Client: The target is the protein component of bacterial ribonuclease P: MIHVGERVRYFFRKENRVKRRADFLDAYAHGKSYRRRGVHVFIRERESPDLPTRLGITVTRKVGRAVVRNRLKRVVREVFRLALPRLKSGFTVIVNVGPAATQMTFHELQAELHSVWTQARIWKDDDSAEN

The starting nanobody, numbered sequentially along its chain, is: EVQLQASGGGLVQAGGSLRLSCAASGSFSSIDESAWYRQSPGKERELVAKSEDGETSYADSVKGRFTISNDAAKNTVDLQMNSLKPEDTAVYYCNADFEVDFGEILFDEDVWGQGTQVTVSS

The predicted pose of the binder on its target:
Amino acid sequence: MIHVGERVRYFFRKENRVKRRADFLDAYAHGKSYRRRGVHVFIRERESPDLPTRLGITVTRKVGRAVVRNRLKRVVREVFRLALPRLKSGFTVIVNVGPAATQMTFHELQAELHSVWTQARIWKDDDSAEN
Amino acid sequence: EVQLQASGGGLVQAGGSLRLSCAASGSFSSIDESAWYRQSPGKERELVAKSEDGETSYADSVKGRFTISNDAAKNTVDLQMNSLKPEDTAVYYCNADFEVDFGEILFDEDVWGQGTQVTVSS
């Protein structure tokens, strides 16, 4: 259930966030890279596949002022949160937001990020033999 | 490098007020989200108040009594607690996301302050 109320959203945000520079740097250096319009995504397996999949967001300075940067971060977080119940566990996902994202709608950014989830095979359903 | 320091706790009688303050220090470009949590003995830490982009939200148990605010000049996140009740007794923790520089890239770092005890007597 994606919209189960504020308590569930707070739990996912806490454990589903990249919190440390070391974890960001590890994903940047060793993760698989996926470039899309407005975003550059790095995906790294966590030390255990049982650990929650987590999101880190970075923004290039060229995106603009803090208000613009914060809006884009909120969009990316919401795209990730809505997808999270359908994503495999055990990944660190870093989304780098670039200036092209400022010209994109929520649905355009969602489509680009979902395309990455598909290519990276991190949807729970991607390993299905039927489809 | 980025740190949060909580202060302002203490002992207060029911019906009284306290103001908690959480001071940010270190190298950062902005504070993106700030929050206060609390934890009573034997219970899980719970969100009390959150501030993000000028929007605030509160746990139902504190609405109308507590106010979270930011002071950009002092780099503090404050929690004004009015009409305190014995059930507000807890260790209070501040938490914030800091936007920090990493070359051409800005990274959000999640930071926790140490707790400050609030005790509300009958």

Consultant: Every structure and outcome here comes from a computer prediction, not from an experiment.

Client: What does S57→I do in the binder's CDR2?

Consultant: S57 only grazes the target's E6, and with isoleucine the predicted affinity holds steady. I57 rests against the target's R9, a contact that seems to add little. The starting design remains the reference, the best so far.

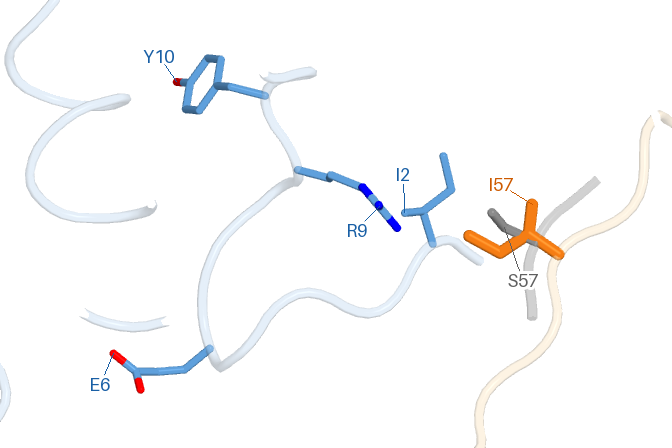
S57→I near target I2, E6, R9 and Y10, with the old side chain gray, the new one orange and target residues blue. Each close-up shows one of several predicted models, with close polar atoms joined by dashes; the text follows the consensus of the predictions, so the two can differ.

Client: What about E33→Q, E52→V, E104→Q and D110→T together?

Consultant: On the target, E33 forms a salt bridge with R17, E52 brushes R74 and R77, E104 hydrogen-bonds backbone to backbone with R61, and D110 lies against K19. This variant is less likely to bind, by the model, and is dropped. It has no reliable placement, so its contacts cannot be read. Removing so much negative charge opposite a basic surface is a plausible cause, but no single mutation can be blamed.

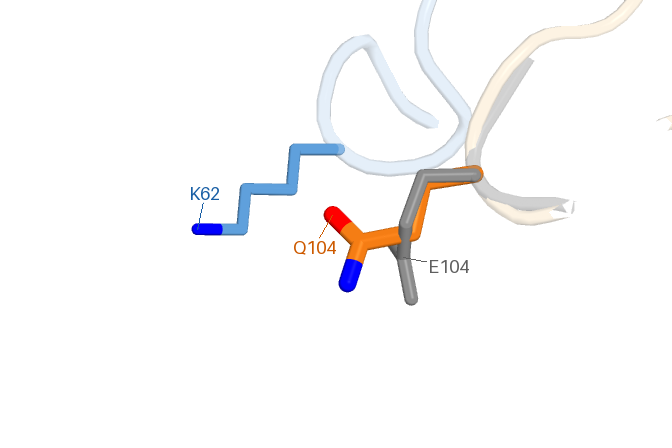
E104→Q, one of the combined mutations, near target K62.

Client: And K50→Q, in CDR2?

Consultant: K50 has no lasting contact with the target. The modelled interaction is about the same, and Q50 finds no partner either, so this charge seems to matter little.

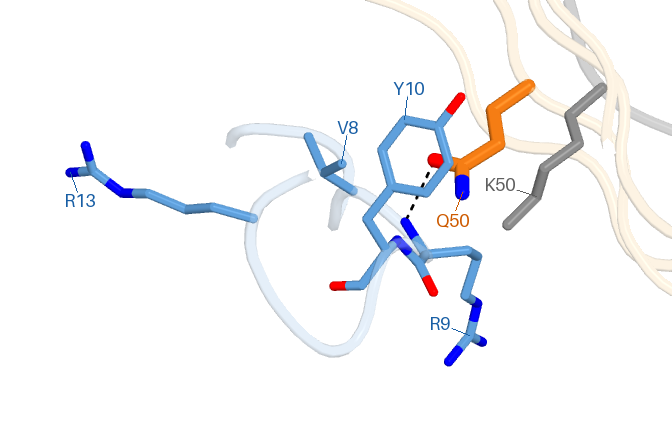
K50→Q with target V8, R9, Y10 and R13.

Client: What happens with F102→I in CDR3?

Consultant: The F102 ring sits against L25 in a target helix. Predicted affinity hardly moves. I102 leans on the target's R21 instead, perhaps trading one modest contact for another.

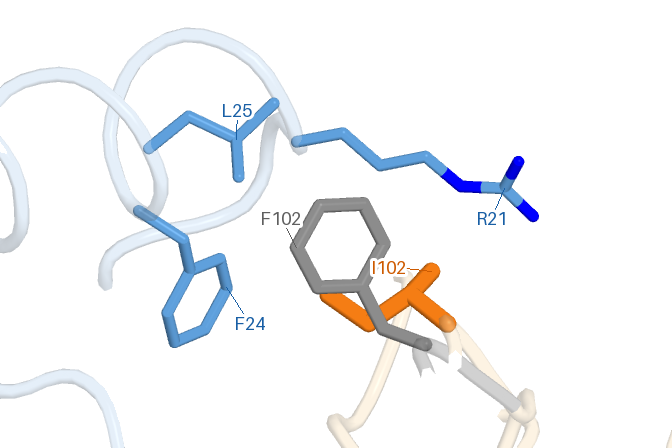
F102→I beside target R21, F24 and L25.

Client: And F102→V?

Consultant: The reference still has phenylalanine against the target's L25, and the variant is predicted to bind about as tightly. V102 also meets the target's R21. An aromatic ring appears optional here, though neither replacement is kept.

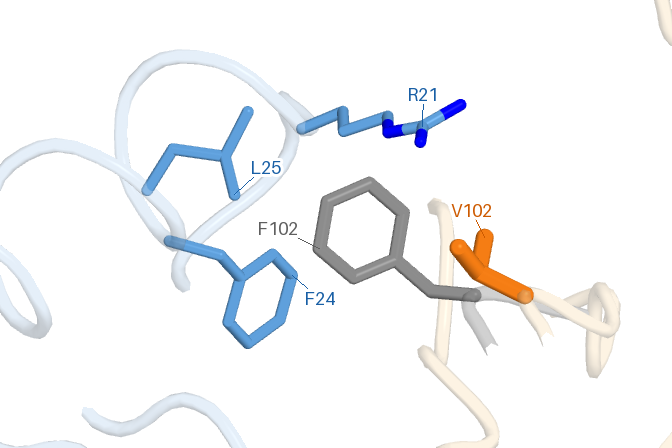
F102→V beside target R21, F24 and L25.

Client: What does E52→D do?

Consultant: E52, in CDR2, only skims the target's R74 and R77. The modelled interaction is essentially unchanged. The shorter aspartate makes no steady contact, suggesting that those glancing contacts contribute little.

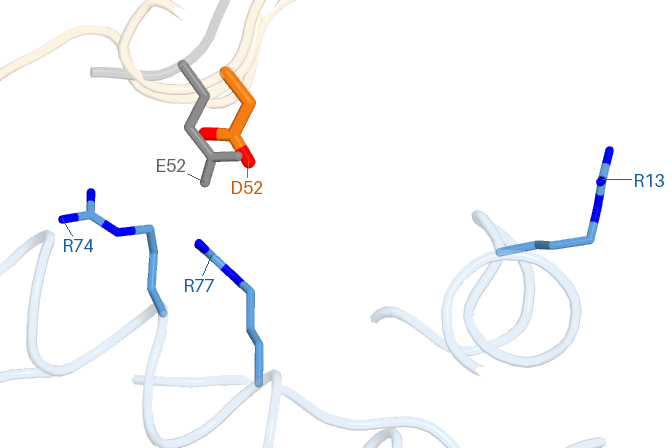
E52→D with target R13, R74 and R77.

Client: How about S29→P in CDR1?

Consultant: S29 lightly touches the target's R69. The variant is less likely to bind, by the model, and is set aside. Its position on the target is uncertain. Losing so faint a contact explains little, but proline restricts the backbone and removes its amide hydrogen, which may distort the loop.

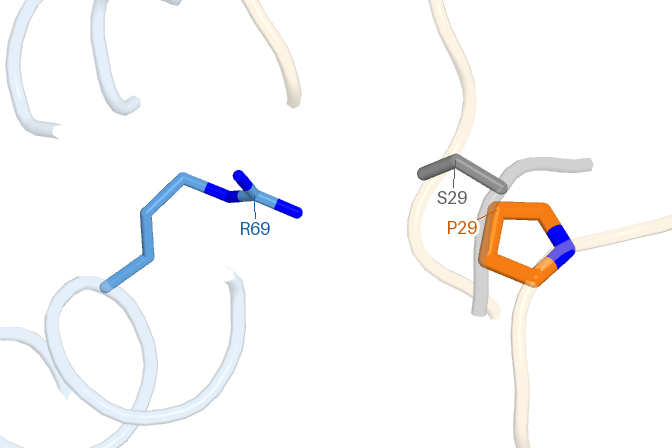
S29→P near target R69.

Client: And G103→E in CDR3?

Consultant: G103 just reaches the target's R61. Predicted affinity stays level. E103 has no consistent partner, so an extra acid apparently gains nothing merely by being near a basic surface.

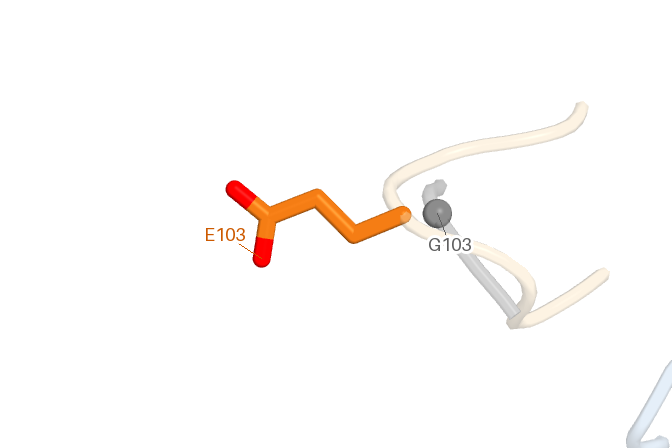
G103→E, with no target residue close enough to draw.

Client: What about S57→W?

Consultant: The reference has S57 in faint contact with the target's E6. Tryptophan leaves the modelled interaction much as it was and is not kept. W57 finds no stable contact, so its bulk seems unused. Elsewhere, the binder's G103 gains a backbone hydrogen bond to the target's R61, without evident benefit.

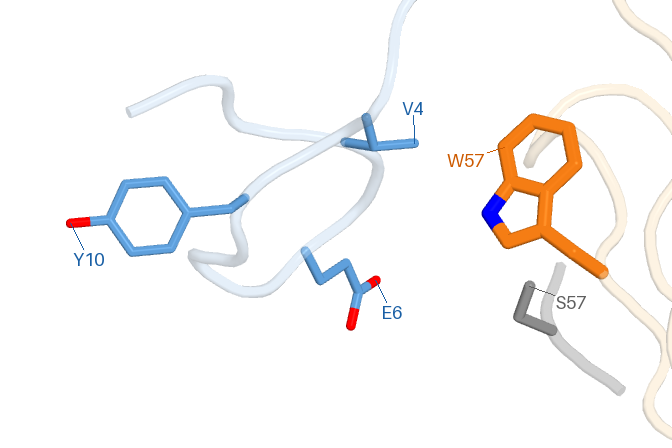
S57→W with target V4, E6 and Y10.

Client: What does S30→Q do in CDR1?

Consultant: S30 makes no regular contact with the target. The variant is predicted to bind more tightly and becomes the reference. Q30 hydrogen-bonds to N70 in a target helix, probably because its longer side chain carries an amide across a gap serine cannot span. The binder's D110 also gains a backbone-to-backbone hydrogen bond with the target's K19, which may share the credit.

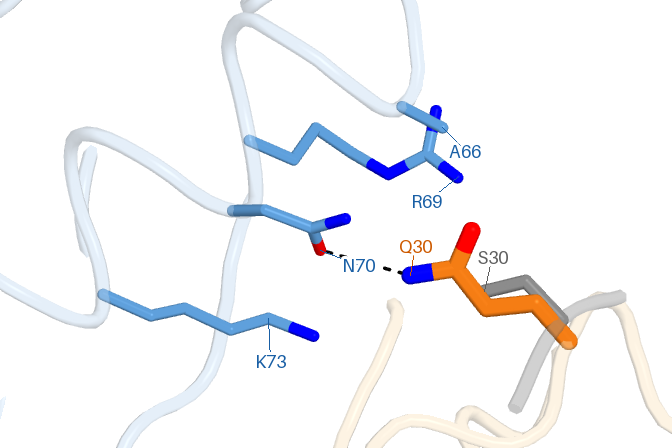
S30→Q facing target A66, R69, N70 and K73.

Client: And D97→E in CDR3?

Consultant: D97 forms a salt bridge with the target's R17. Predicted affinity is about the same, so aspartate stays. E97 keeps that bridge and adds one to the target's R77. The contacts do not explain why this brings no gain.

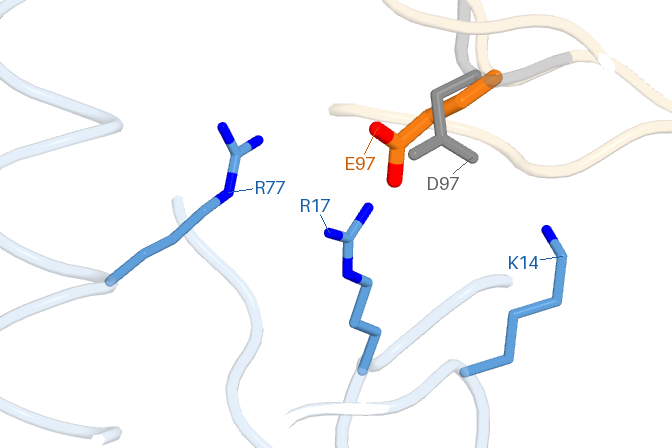
D97→E among target K14, R17 and R77.

Client: What about the same mutation further along, D101→E?

Consultant: D101 pairs with the charge of the target's R61. The modelled interaction gets stronger, and this variant is the new reference. E101 keeps the salt bridge and also lies against R61. The extra methylene likely lets it meet the long arginine side chain more comfortably.

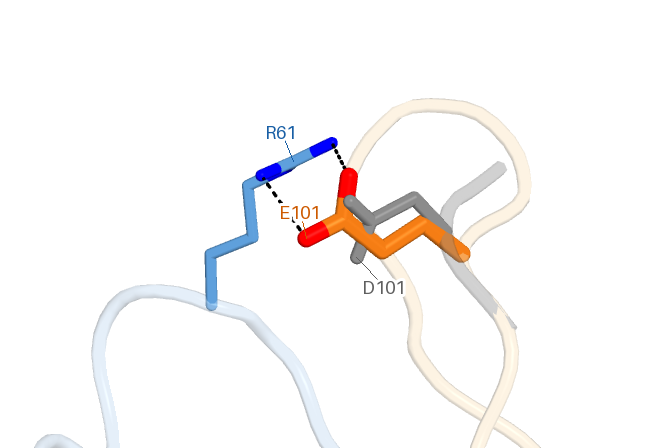
D101→E beside target R61.

Client: What happens with Q30→T?

Consultant: Q30 holds the hydrogen bond to the target's N70. Predicted affinity falls, so glutamine stays. T30 loses that bond and merely grazes the target's A66. Threonine is polar but short, like the original serine, which suggests that this position needs reach as well as polarity.

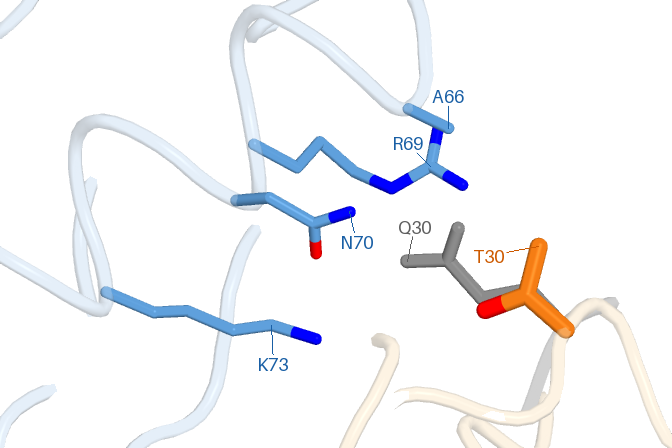
Q30→T facing target A66, R69, N70 and K73.

Client: And D110→E in CDR3?

Consultant: In the reference, D110 forms a salt bridge with the target's K14, rests against K19 and hydrogen-bonds to the K19 backbone. The variant is predicted to bind more tightly and is carried forward. E110 keeps all of this and adds a salt bridge to K19, although the binder's W112 loses its contact with K14. The longer acid probably reaches both lysines of this target loop more easily.

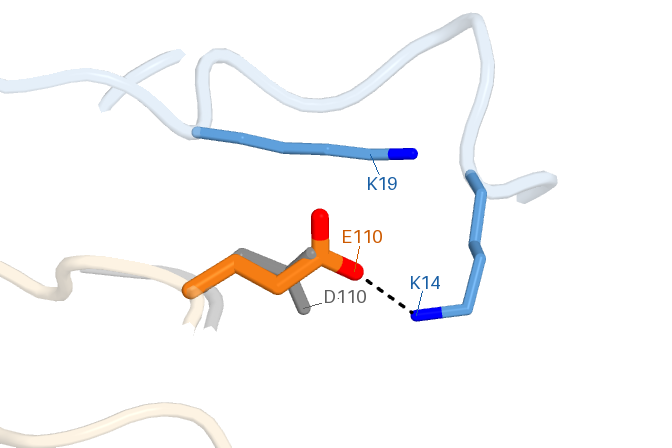
D110→E with target K14 and K19.

Client: What about combining D32→A, E104→D, L106→Y and F107→L?

Consultant: D32, in CDR1, forms a salt bridge with the target's K73. In CDR3, E104 and L106 make backbone hydrogen bonds with the target's R61 and V59 respectively. L106 also leans on target R69, while F107 nestles against target R21, F24 and T58. The modelled interaction gets stronger, and the whole set enters the reference.

A32 has no steady contact. D104 and Y106 preserve the backbone bonds, which need no particular side chain. Y106 lies against both R61 and R69, and L107 retains only F24. Elsewhere, the binder's D53 settles against target R74, E55 forms a salt bridge with target R7, and F102 meets target R21. Meanwhile the binder's E101 keeps only its salt bridge to R61, and E110 loses its bridge to K19.

Aromatic rings pair well with arginine's flat, charged end, so tyrosine may help, but no variant separates these mutations.

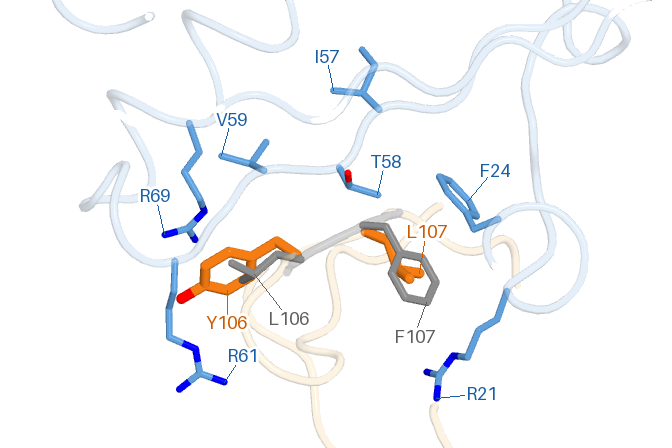
L106→Y and F107→L with target R21, F24, T58, V59, R61 and R69.

Client: What does E101→L do?

Consultant: E101 has its salt bridge to the target's R61. Predicted affinity is little changed, and glutamate is retained. L101 rests against R61, while the bridge from binder E55 to target R7 disappears. Nonpolar contact seems able to replace the charge pair, so glutamate's earlier advantage may reflect fit more than charge.

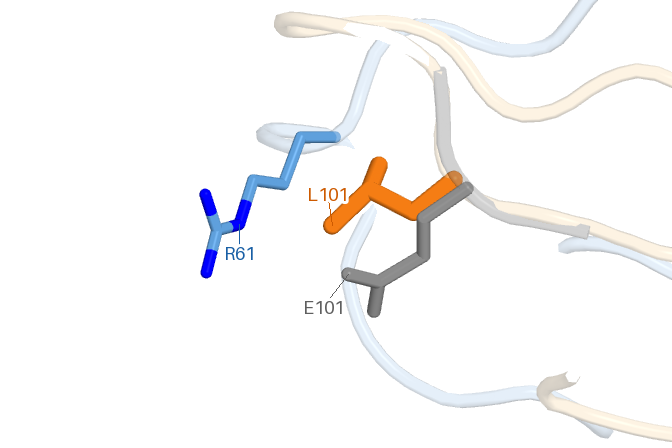
E101→L beside target R61.

Client: And S57→T?

Consultant: In the current reference, S57 has no persistent target contact. The variant is predicted to bind about equally well and is not adopted. T57 makes no steady contact either, and binder E55 again loses target R7. As with isoleucine and tryptophan, this position appears indifferent.

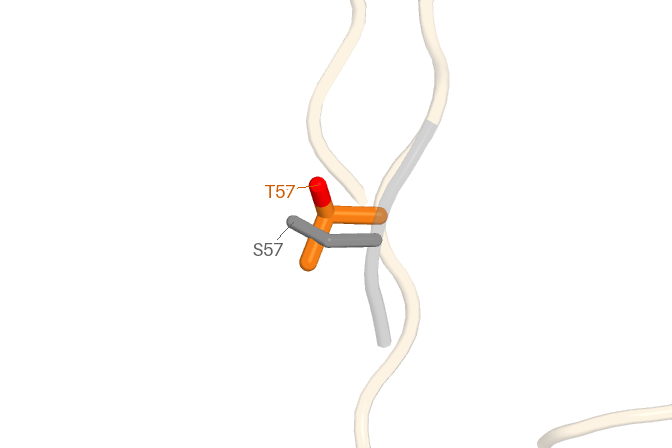
S57→T, with no target residue near enough to show.

Client: How about E52→M?

Consultant: E52 now forms a salt bridge with the target's R17. The modelled interaction stays about level, so the reference stands. M52 lies against the target's R77, and binder E55 loses target R7 once more. The new contact may offset the lost bridges, or those bridges may simply be dispensable.

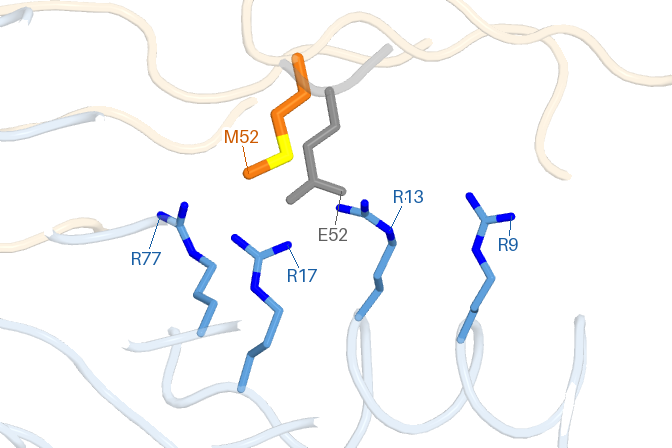
E52→M with target R9, R13, R17 and R77.

Client: Which design comes out best overall?

Consultant: The one carrying S30→Q, D32→A, D101→E, E104→D, L106→Y, F107→L and D110→E. It is far more likely to bind than the starting design, by the model, and its interface is predicted with confidence.

Its sequence is: EVQLQASGGGLVQAGGSLRLSCAASGSFSQIAESAWYRQSPGKERELVAKSEDGETSYADSVKGRFTISNDAAKNTVDLQMNSLKPEDTAVYYCNADFEVEFGDIYLDEEVWGQGTQVTVSS

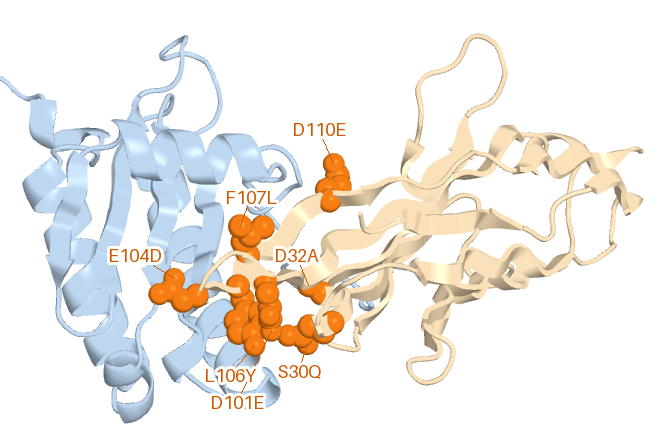
The final complex, with the target pale blue, the binder pale orange and side chains that differ from the start as orange spheres.

Client: So what does this target want from a binder?

Consultant: The predictions favor well-placed acids facing its arginines and lysines, mostly from CDR3. Binder E33 and D97 pair with target R17, E99 with R69 and K73, D108 with K73 and R77, and E109 with R21. Most of these pairs go untested individually. Glutamate is favored over aspartate at binder 101, facing R61, and at 110, facing K14 and K19, although leucine also serves at 101. Binder position 30 favors a long polar side chain such as glutamine that reaches target N70.

Among the acids runs a more hydrophobic stretch. Binder F102 covers target R21 and L25, I105 meets Y28, T58 and T60, Y106 lies against R61 and R69, and L107 touches F24. The backbone at binder 104 and 106 hydrogen-bonds to R61 and V59, at the target's strand, so that loop shape looks worth preserving. Position 102 accepts smaller hydrophobic residues, and 50, 52 and 57 tolerate the changes tried.

The predictions argue against proline at binder 29, a short side chain at 30, and removing several interface acids at once. Added charge or bulk with no partner in reach, as at 103 and 57, brings no predicted gain.